# Reshaping a nanobody against a CARDB domain-containing protein

The target is a CARDB domain-containing protein from Pseudomonadota.

Target sequence, possibly one domain of the protein: MASGTLGQADLAATTNTAVYTVPAGKVASFNVNVLNRTTSNVTVRMAISATSSPTNSEFLEYEATVPANGVMERTGLVASAGKNLVIYASSTGVSVNVFGFEE

Starting nanobody, numbered sequentially rather than by an antibody scheme: QVQLVESGGGLVQAEGSLRLSCLVSGDGFSYFYLGWYRQAPGKQREFVARILAGDHTKYADSVRGRFTISKDNSKKTLYLQMGSLQPEDTAVYYCRLLGFGDYWGQGTQVTVSS

Structure prediction before any mutation:
Amino acid sequence: MASGTLGQADLAATTNTAVYTVPAGKVASFNVNVLNRTTSNVTVRMAISATSSPTNSEFLEYEATVPANGVMERTGLVASAGKNLVIYASSTGVSVNVFGFEE
Amino acid sequence: QVQLVESGGGLVQAEGSLRLSCLVSGDGFSYFYLGWYRQAPGKQREFVARILAGDHTKYADSVRGRFTISKDNSKKTLYLQMGSLQPEDTAVYYCRLLGFGDYWGQGTQVTVSS
Repeated sequence: MASGTLGQADLAATTNTAVYTVPAGKVASFNVNVLNRTTSNVTVRMAISATSSPTNSEFLEYEATVPANGVMERTGLVASAGKNLVIYASSTGVSVNVFGFEE
Repeated sequence: QVQLVESGGGLVQAEGSLRLSCLVSGDGFSYFYLGWYRQAPGKQREFVARILAGDHTKYADSVRGRFTISKDNSKKTLYLQMGSLQPEDTAVYYCRLLGFGDYWGQGTQVTVSS
């Protein structure tokens, strides 16, 4: 079993980004780190979704505030084949890192 | 930083049972993988069992049916219930957490006598 980085992104503002997609035939178990590199608060949305356009039921975070220079983490997430980890930020300057494994 | 402390090891007779605990402390209980490994004298450390954050379990063939891995997130504790113990199960048992880092405990000795 190998653990490692499953996805990384420097987010565009106000844009859904599929930072990680679970490969066909796999189940993924992972943690997500969201870093606000800016000196202002940003808001983020986080979803596990079949597409890059999440429906309301797919959100884990919706307009959650990440403080200036702060971090938001979601841990112990599991997603099945074909699901996307979709992140949206209100401004640029937000990094996303996904750590986990696929089996 | 995350610290893992195993307990519950000891000397037990064959066919006996033990329950191992692994207490997680430090930067919170942030994992996607919790596991037990063991190392007998003169052997390489080997996989025993693991449980994912989603409660999916996997066991080494040598322990399937005899050992049960479980966790209690509220107590930040990983467990290994070991039944039908045999002398071949004698080893130092280590817990492992994968999260934002890869962390190991210091180990607890399990000795199974005939």

Every structure and binding effect described here, however plausible, comes from computation and not from experiment.

## Step 1: Phe32 to His

Binder Phe32, in CDR1, has no contacts to rely on, because the starting design has no well-defined position on the target. With the smaller, more polar histidine, the design comes out behind in the prediction. Its placement is just as uncertain, so no contact explains the loss.

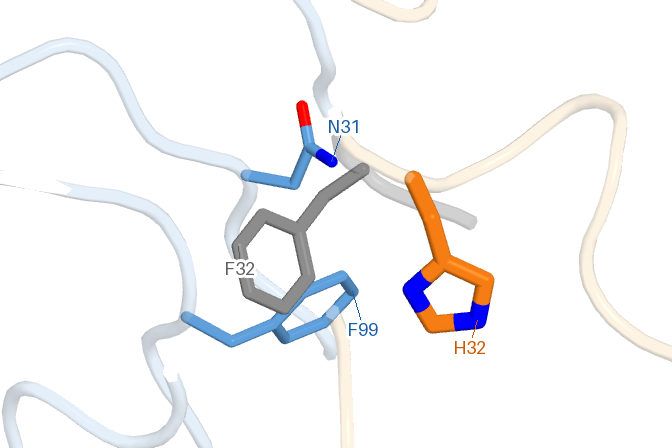
Phe32 to His near target Asn31 and Phe99, with the old binder laid onto the new pose; the old side chain is gray, the new one orange and target residues blue. The close-ups each come from a single predicted structure, whose polar contacts are dashed; a bond that most other predictions lack is treated as absent in the text.

## Step 2: Leu52 to Val

Binder Leu52, in CDR2, likewise has no known partner. Shortening it to valine is predicted to destabilize the complex. The binder remains unsettled, leaving the cause open.

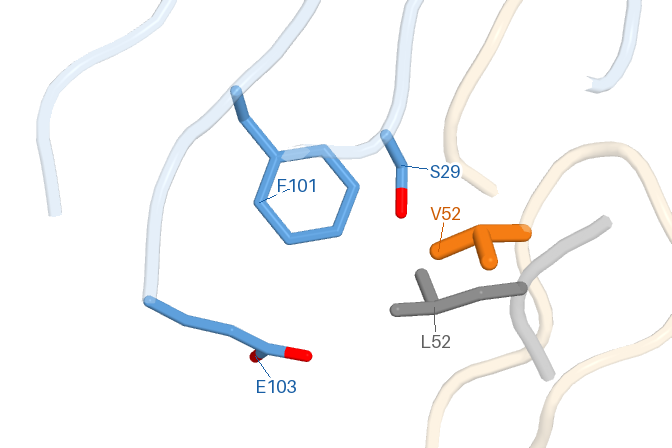
Leu52 to Val, with target Ser29, Phe101 and Glu103.

## Step 3: Phe32 to Tyr and Leu98 to Thr

These changes put hydroxyl groups at binder positions 32 and 98, the latter in CDR3, where neither old residue has established contacts. The pair comes out behind in the prediction. No reliable pose emerges, and the effects of the two changes cannot be separated.

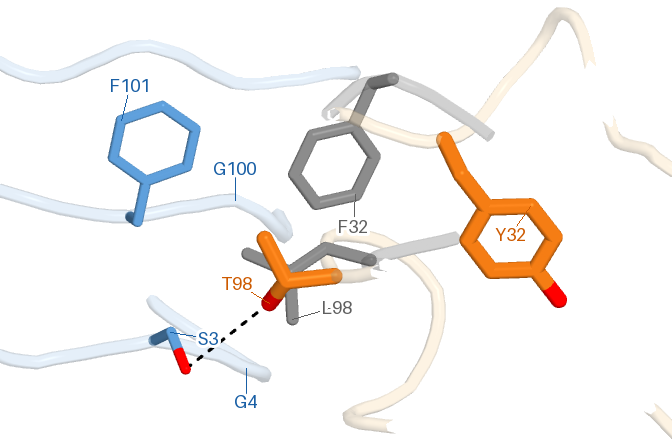
Phe32 to Tyr and Leu98 to Thr near target Ser3, Gly4, Gly100 and Phe101, with the old binder laid onto the new pose.

## Step 4: Ser30 to His

Binder Ser30, a small CDR1 residue with no dependable contacts, becomes histidine. The prediction is about level with the start. The binding position is still undefined, and the change is not kept.

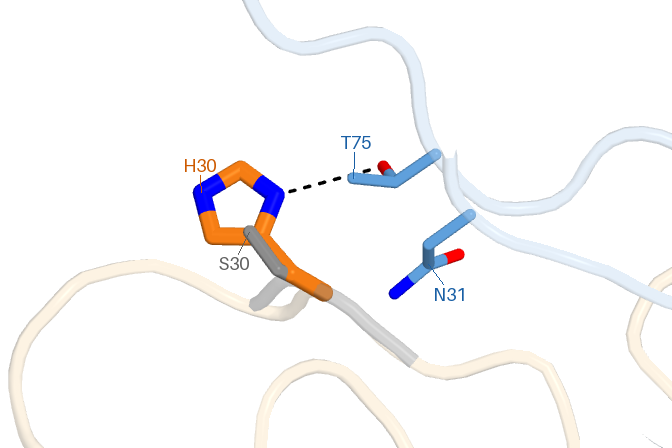
Ser30 to His, with target Asn31 and Thr75.

## Step 5: Phe32 to Ile and Gly54 to Met

Binder Phe32 gives up its ring while Gly54, in CDR2, gains a long side chain; neither has an identified partner. Together the changes are predicted to destabilize the complex. With the pose unresolved, either could be responsible.

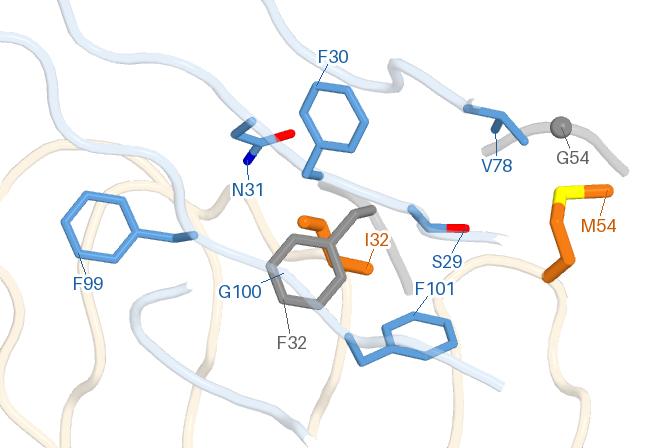
Phe32 to Ile and Gly54 to Met, with target residues including Ser29, Phe30, Asn31 and Phe101.

## Step 6: Phe32 to Asn

Binder Phe32, still without assigned contacts, becomes a small polar amide. In the prediction, this design falls behind the start. There is no trustworthy interface to inspect, though the losses with both histidine and asparagine suggest that the position prefers a nonpolar side chain.

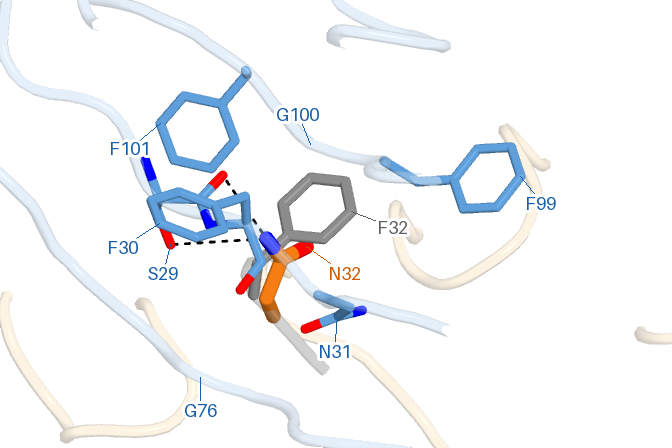
Phe32 to Asn, with target residues including Ser29, Phe30, Asn31 and Phe101.

## Step 7: Ser30 to Arg

Binder Ser30, which has no firm partner, becomes a long, positively charged arginine. The change is predicted to stabilize the complex, and this becomes the best design so far.

The nanobody now takes up a defined position. Arg30 forms a salt bridge with target Glu73, rests against target Thr75 and makes a backbone hydrogen bond to target Asn31. Reach and charge probably both matter, since histidine is shorter and usually neutral and brought no gain here.

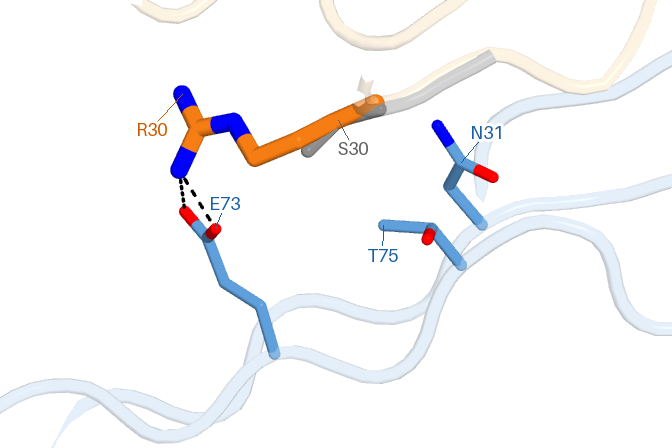
Ser30 to Arg, with target Asn31, Glu73 and Thr75.

## Step 8: Leu98 to Ile

In the Arg30 design, binder Leu98 only grazes target Met1 and Ser3. Its isomer isoleucine comes out behind in the prediction. The pose becomes uncertain again, which the light contacts of leucine do little to explain.

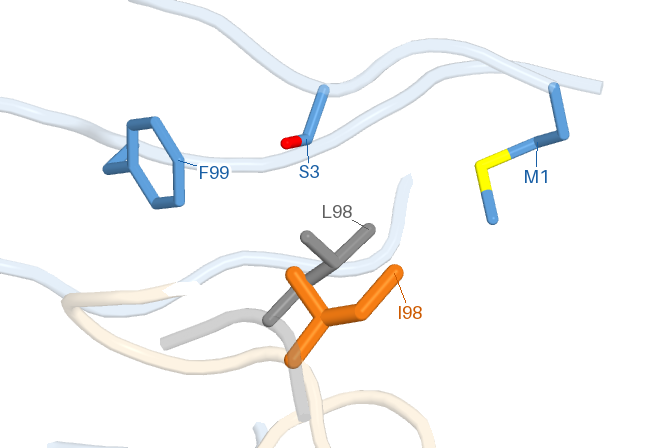
Leu98 to Ile, with target Met1, Ser3 and Phe99.

## Step 9: Phe100 to Trp

Binder Phe100, in CDR3, lies across target Asn31, Val32, Asn33, Glu73, Thr75 and Phe99. Enlarging it to tryptophan is predicted to stabilize the complex, so the change is carried forward.

Trp100 covers the same patch except for target Phe99. Elsewhere, binder Leu52 meets target Ser29 and binder Leu98 meets target Phe101, while binder Arg30 leaves target Thr75. The broader ring may fit this largely strand-built surface better and help seat the other loops.

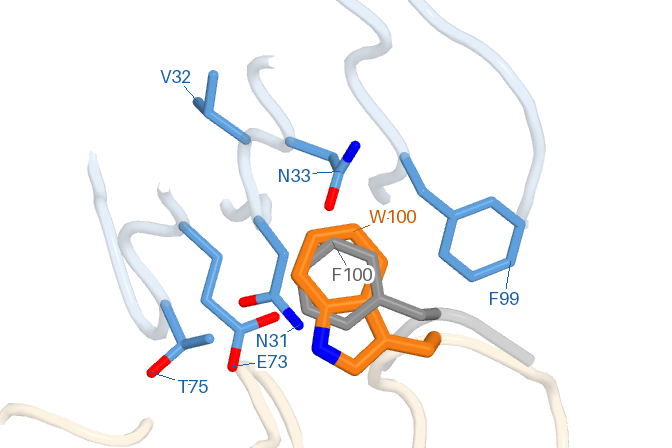
Phe100 to Trp, with target Asn31, Val32, Asn33, Glu73, Thr75 and Phe99.

## Step 10: Phe32 to Ile

Binder Phe32 now touches target Ser29, Phe30, Asn31, Phe99, Gly100 and Phe101. With isoleucine in its place, the design comes out behind in the prediction, and phenylalanine stays.

Ile32 loses target Asn31 and Phe99. Binder Leu52 shifts from target Ser29 to Phe101, binder Ala53 leaves target Gly76, and binder Gly99 gains a backbone hydrogen bond to target Asn31. Isoleucine branches right next to the backbone, a shape that may fit this site poorly.

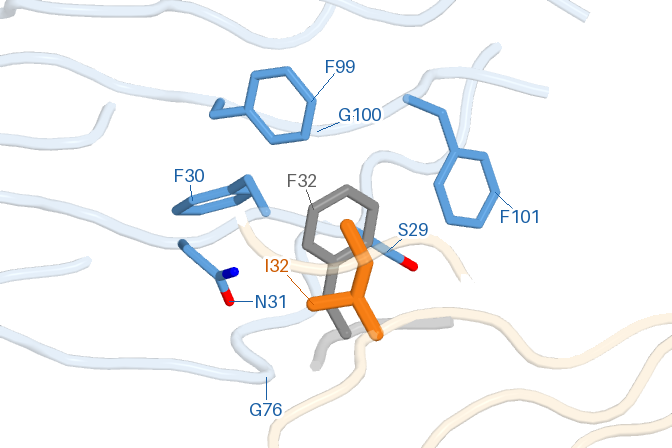
Phe32 to Ile, with target residues including Ser29, Phe30, Asn31, Phe99 and Phe101.

## Step 11: Phe32 to Leu

Binder Phe32, resting on the same two target strands, now becomes leucine. The prediction puts this design ahead, making it the best design so far.

Leu32 touches only target Phe30, Asn31 and Phe101. Binder Leu52 and Ala53 shift as they did with isoleucine, but binder Tyr33 also reaches target Met1, and binder Arg96 hydrogen-bonds to target Ser3. Leucine branches farther out, which may let it keep target Asn31 while its neighbors settle closer. A residue can thus touch less and still improve the modelled interface.

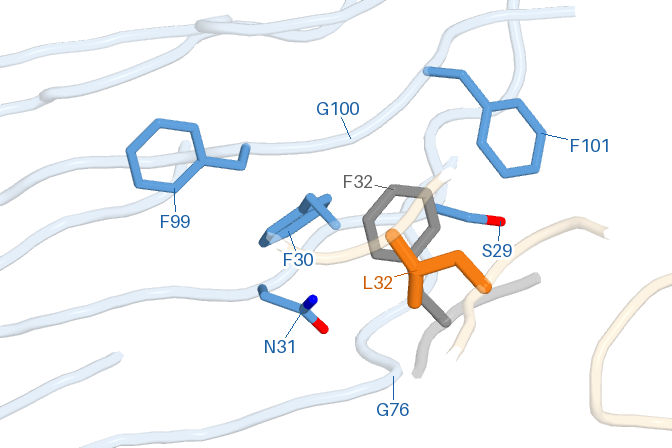
Phe32 to Leu, with target residues including Ser29, Phe30, Asn31, Phe99 and Phe101.

## Step 12: Leu98 to Ile

With Trp100 and Leu32 in place, binder Leu98 sits against target Ser3 and Phe101. Isoleucine is predicted to stabilize this complex and is kept.

Ile98 holds on to target Phe101 and trades Ser3 for Gly100. The same change lost in step 8, so the intervening changes have probably brought this position to where its shape suits the target strand. A substitution's value depends on the design around it.

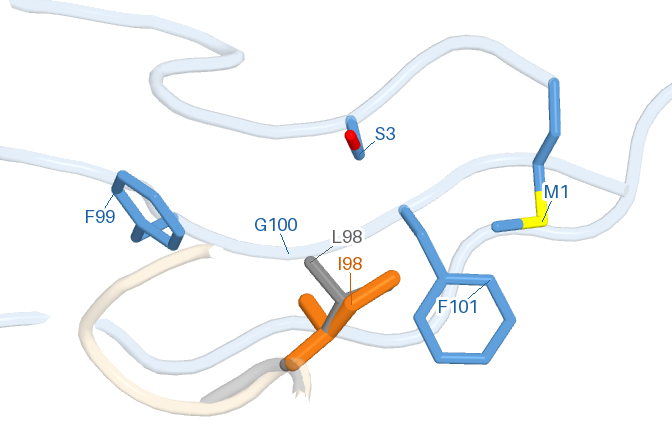
Leu98 to Ile, with target Met1, Ser3, Phe99, Gly100 and Phe101.

## Step 13: Thr57 to Ile and Gly99 to Ser

Binder Thr57, in CDR2, has no lasting contact with the target, while binder Gly99, in CDR3, makes a backbone hydrogen bond to target Asn31. The double change comes out far behind in the prediction and is dropped.

The binder no longer has a defined position. Serine might disturb the loop at target Asn31, or isoleucine might alter CDR2; this step cannot tell which.

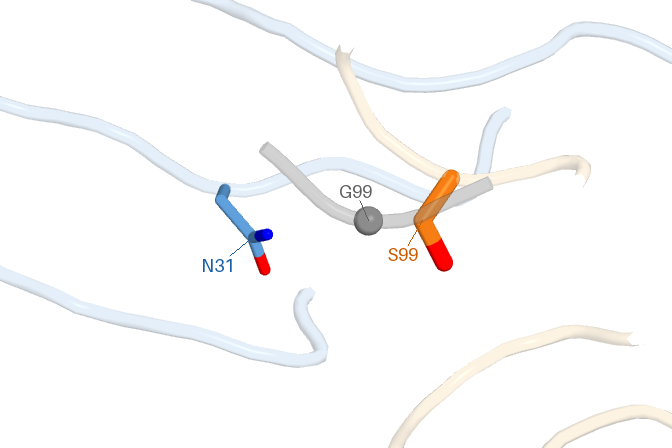
Gly99 to Ser near target Asn31, with the variant laid onto the earlier design's pose.

## Step 14: Arg50 to Asn

Binder Arg50, in CDR2, forms a salt bridge with target Glu103. Swapping in asparagine is predicted to destabilize the complex. Asn50 finds no steady partner, probably because it has neither the length nor the charge to engage the glutamate.

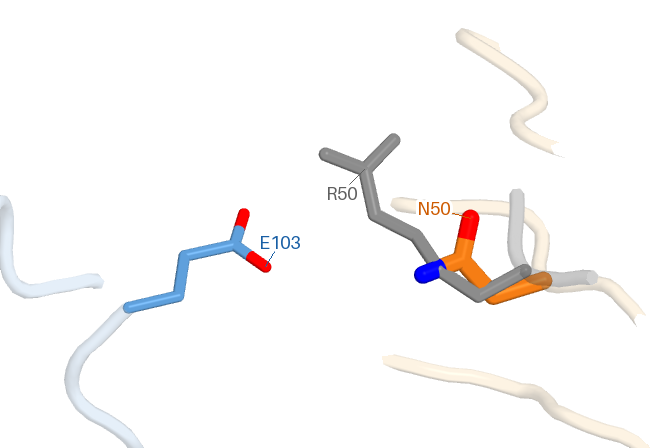
Arg50 to Asn, with target Glu103.

## Step 15: Ile98 to Thr

Binder Ile98, nestled against target Gly100 and Phe101, becomes the smaller, polar threonine. The predicted result is a large destabilization, and isoleucine stays.

Thr98 keeps target Gly100 and hydrogen-bonds to target Ser3, but it loses target Phe101, and binder Arg96 loses its own bond to that serine. The likely cost is giving up nonpolar contact with an aromatic ring for a hydrogen bond that merely replaces another.

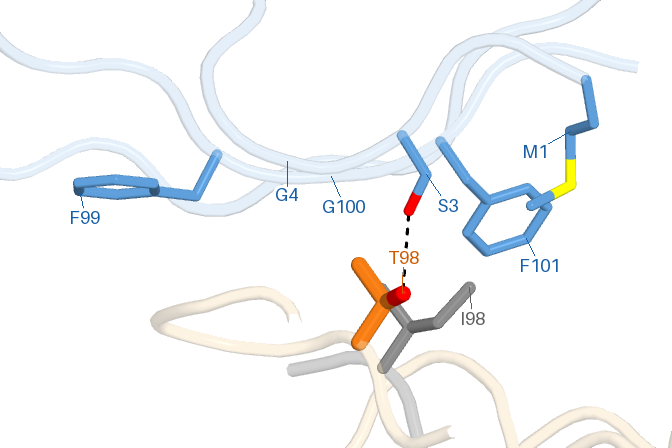
Ile98 to Thr, with target residues including Ser3, Gly100 and Phe101.

## Step 16: Leu34 to Ile and Gly99 to His

Binder Leu34, in CDR1, makes no consistent target contact, and binder Gly99 bonds to target Asn31 through the backbone. This pair comes out ahead in the prediction, and both changes are carried forward.

His99 keeps the backbone bond, adds a side-chain hydrogen bond to target Asn31 and leans on target Thr75. Binder Leu32 exchanges target Phe101 for Ser29 and Gly76, binder Arg96 moves its bond from target Ser3 to the backbone of Met1, and binder Ile98 leaves target Gly100.

Histidine's polar ring is a plausible source of the gain, and position 99 evidently has room for more than glycine. Ile34 stays clear of the target but could act indirectly, so neither change earns the credit alone.

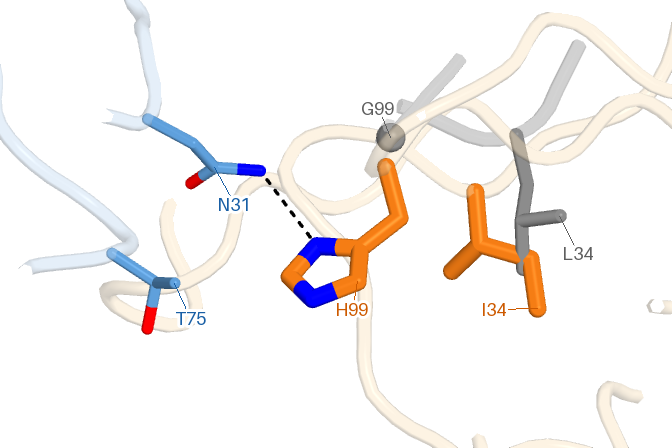
Gly99 to His and Leu34 to Ile, with target Asn31 and Thr75.

## Step 17: Trp100 to Phe

Binder Trp100 by now spans target Asn31, Val32, Asn33, Glu73, Thr75 and Phe99, and it hydrogen-bonds to the glutamate. A return to phenylalanine is predicted to destabilize the complex.

The smaller ring loses target Phe99 and lacks the NH needed for the bond to target Glu73. Tryptophan also led in step 9 without that bond, so its breadth probably counts too.

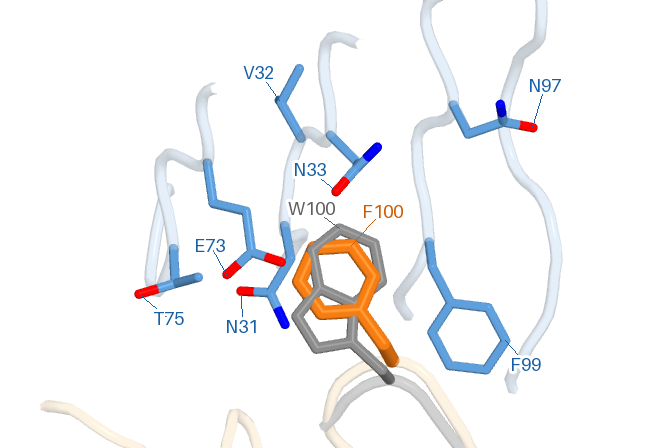
Trp100 to Phe, with target residues including Asn31, Asn33, Glu73, Thr75 and Phe99.

## Step 18: Arg50 to Glu

This change reverses the charge of binder Arg50, the salt-bridge partner of target Glu103. The design lands far behind in the prediction.

Glu50 makes no stable target contact. Its loss is larger than asparagine's, although on a later design, which is consistent with charge repulsion adding to the cost of the missing bridge.

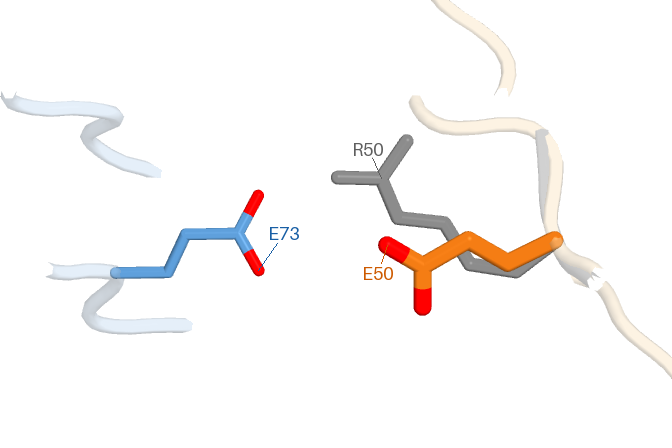
Arg50 to Glu with target Glu73 drawn and the old binder laid onto the new pose.

## The final design

The best design overall comes from step 16. It carries Ser30 to Arg, Phe32 to Leu, Leu34 to Ile, Leu98 to Ile, Gly99 to His and Phe100 to Trp. It comes out far ahead of the start in the prediction, with a well-defined modelled interface.

Final sequence: QVQLVESGGGLVQAEGSLRLSCLVSGDGFRYLYIGWYRQAPGKQREFVARILAGDHTKYADSVRGRFTISKDNSKKTLYLQMGSLQPEDTAVYYCRLIHWGDYWGQGTQVTVSS

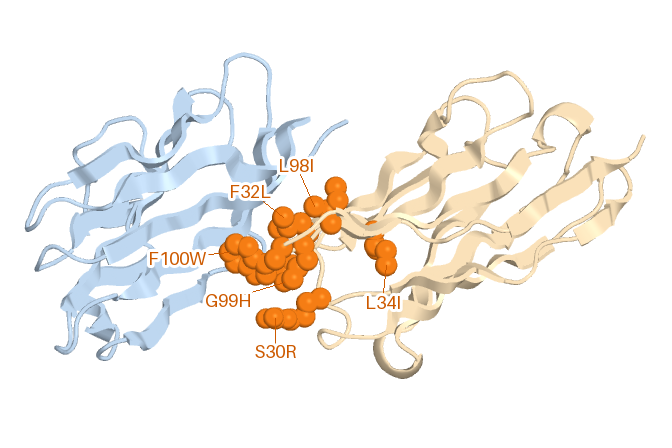
The whole final complex, with the target pale blue, the binder pale orange and side chains that differ from the start shown as orange spheres.

## What this target wants from a binder

The predictions favor a broad aromatic at binder position 100, where tryptophan covers target Asn31 to Asn33 and can donate a hydrogen bond to target Glu73. Beside it, binder His99, introduced together with Ile34, offers target Asn31 both backbone and side-chain bonds.

Nonpolar side chains of the appropriate shape are favored at binder positions 32 and 98. Leucine suits position 32, against target Phe30 and Asn31. Isoleucine suits position 98 once Leu32 and Trp100 are present, joining binder Tyr33 and Leu52 around target Phe101. Binder Arg96 and Asp102 add hydrogen bonds to target Met1 and Ser3, respectively, though neither was varied.

Positive charge is favored at binder position 50, opposite target Glu103. Arginine at binder position 30 first gave a defined pose, although it is not among the final contacts.

The predictions argue against asparagine and especially glutamate at binder position 50, threonine at 98, histidine, asparagine or isoleucine at 32, valine at 52, and the smaller phenylalanine ring at 100.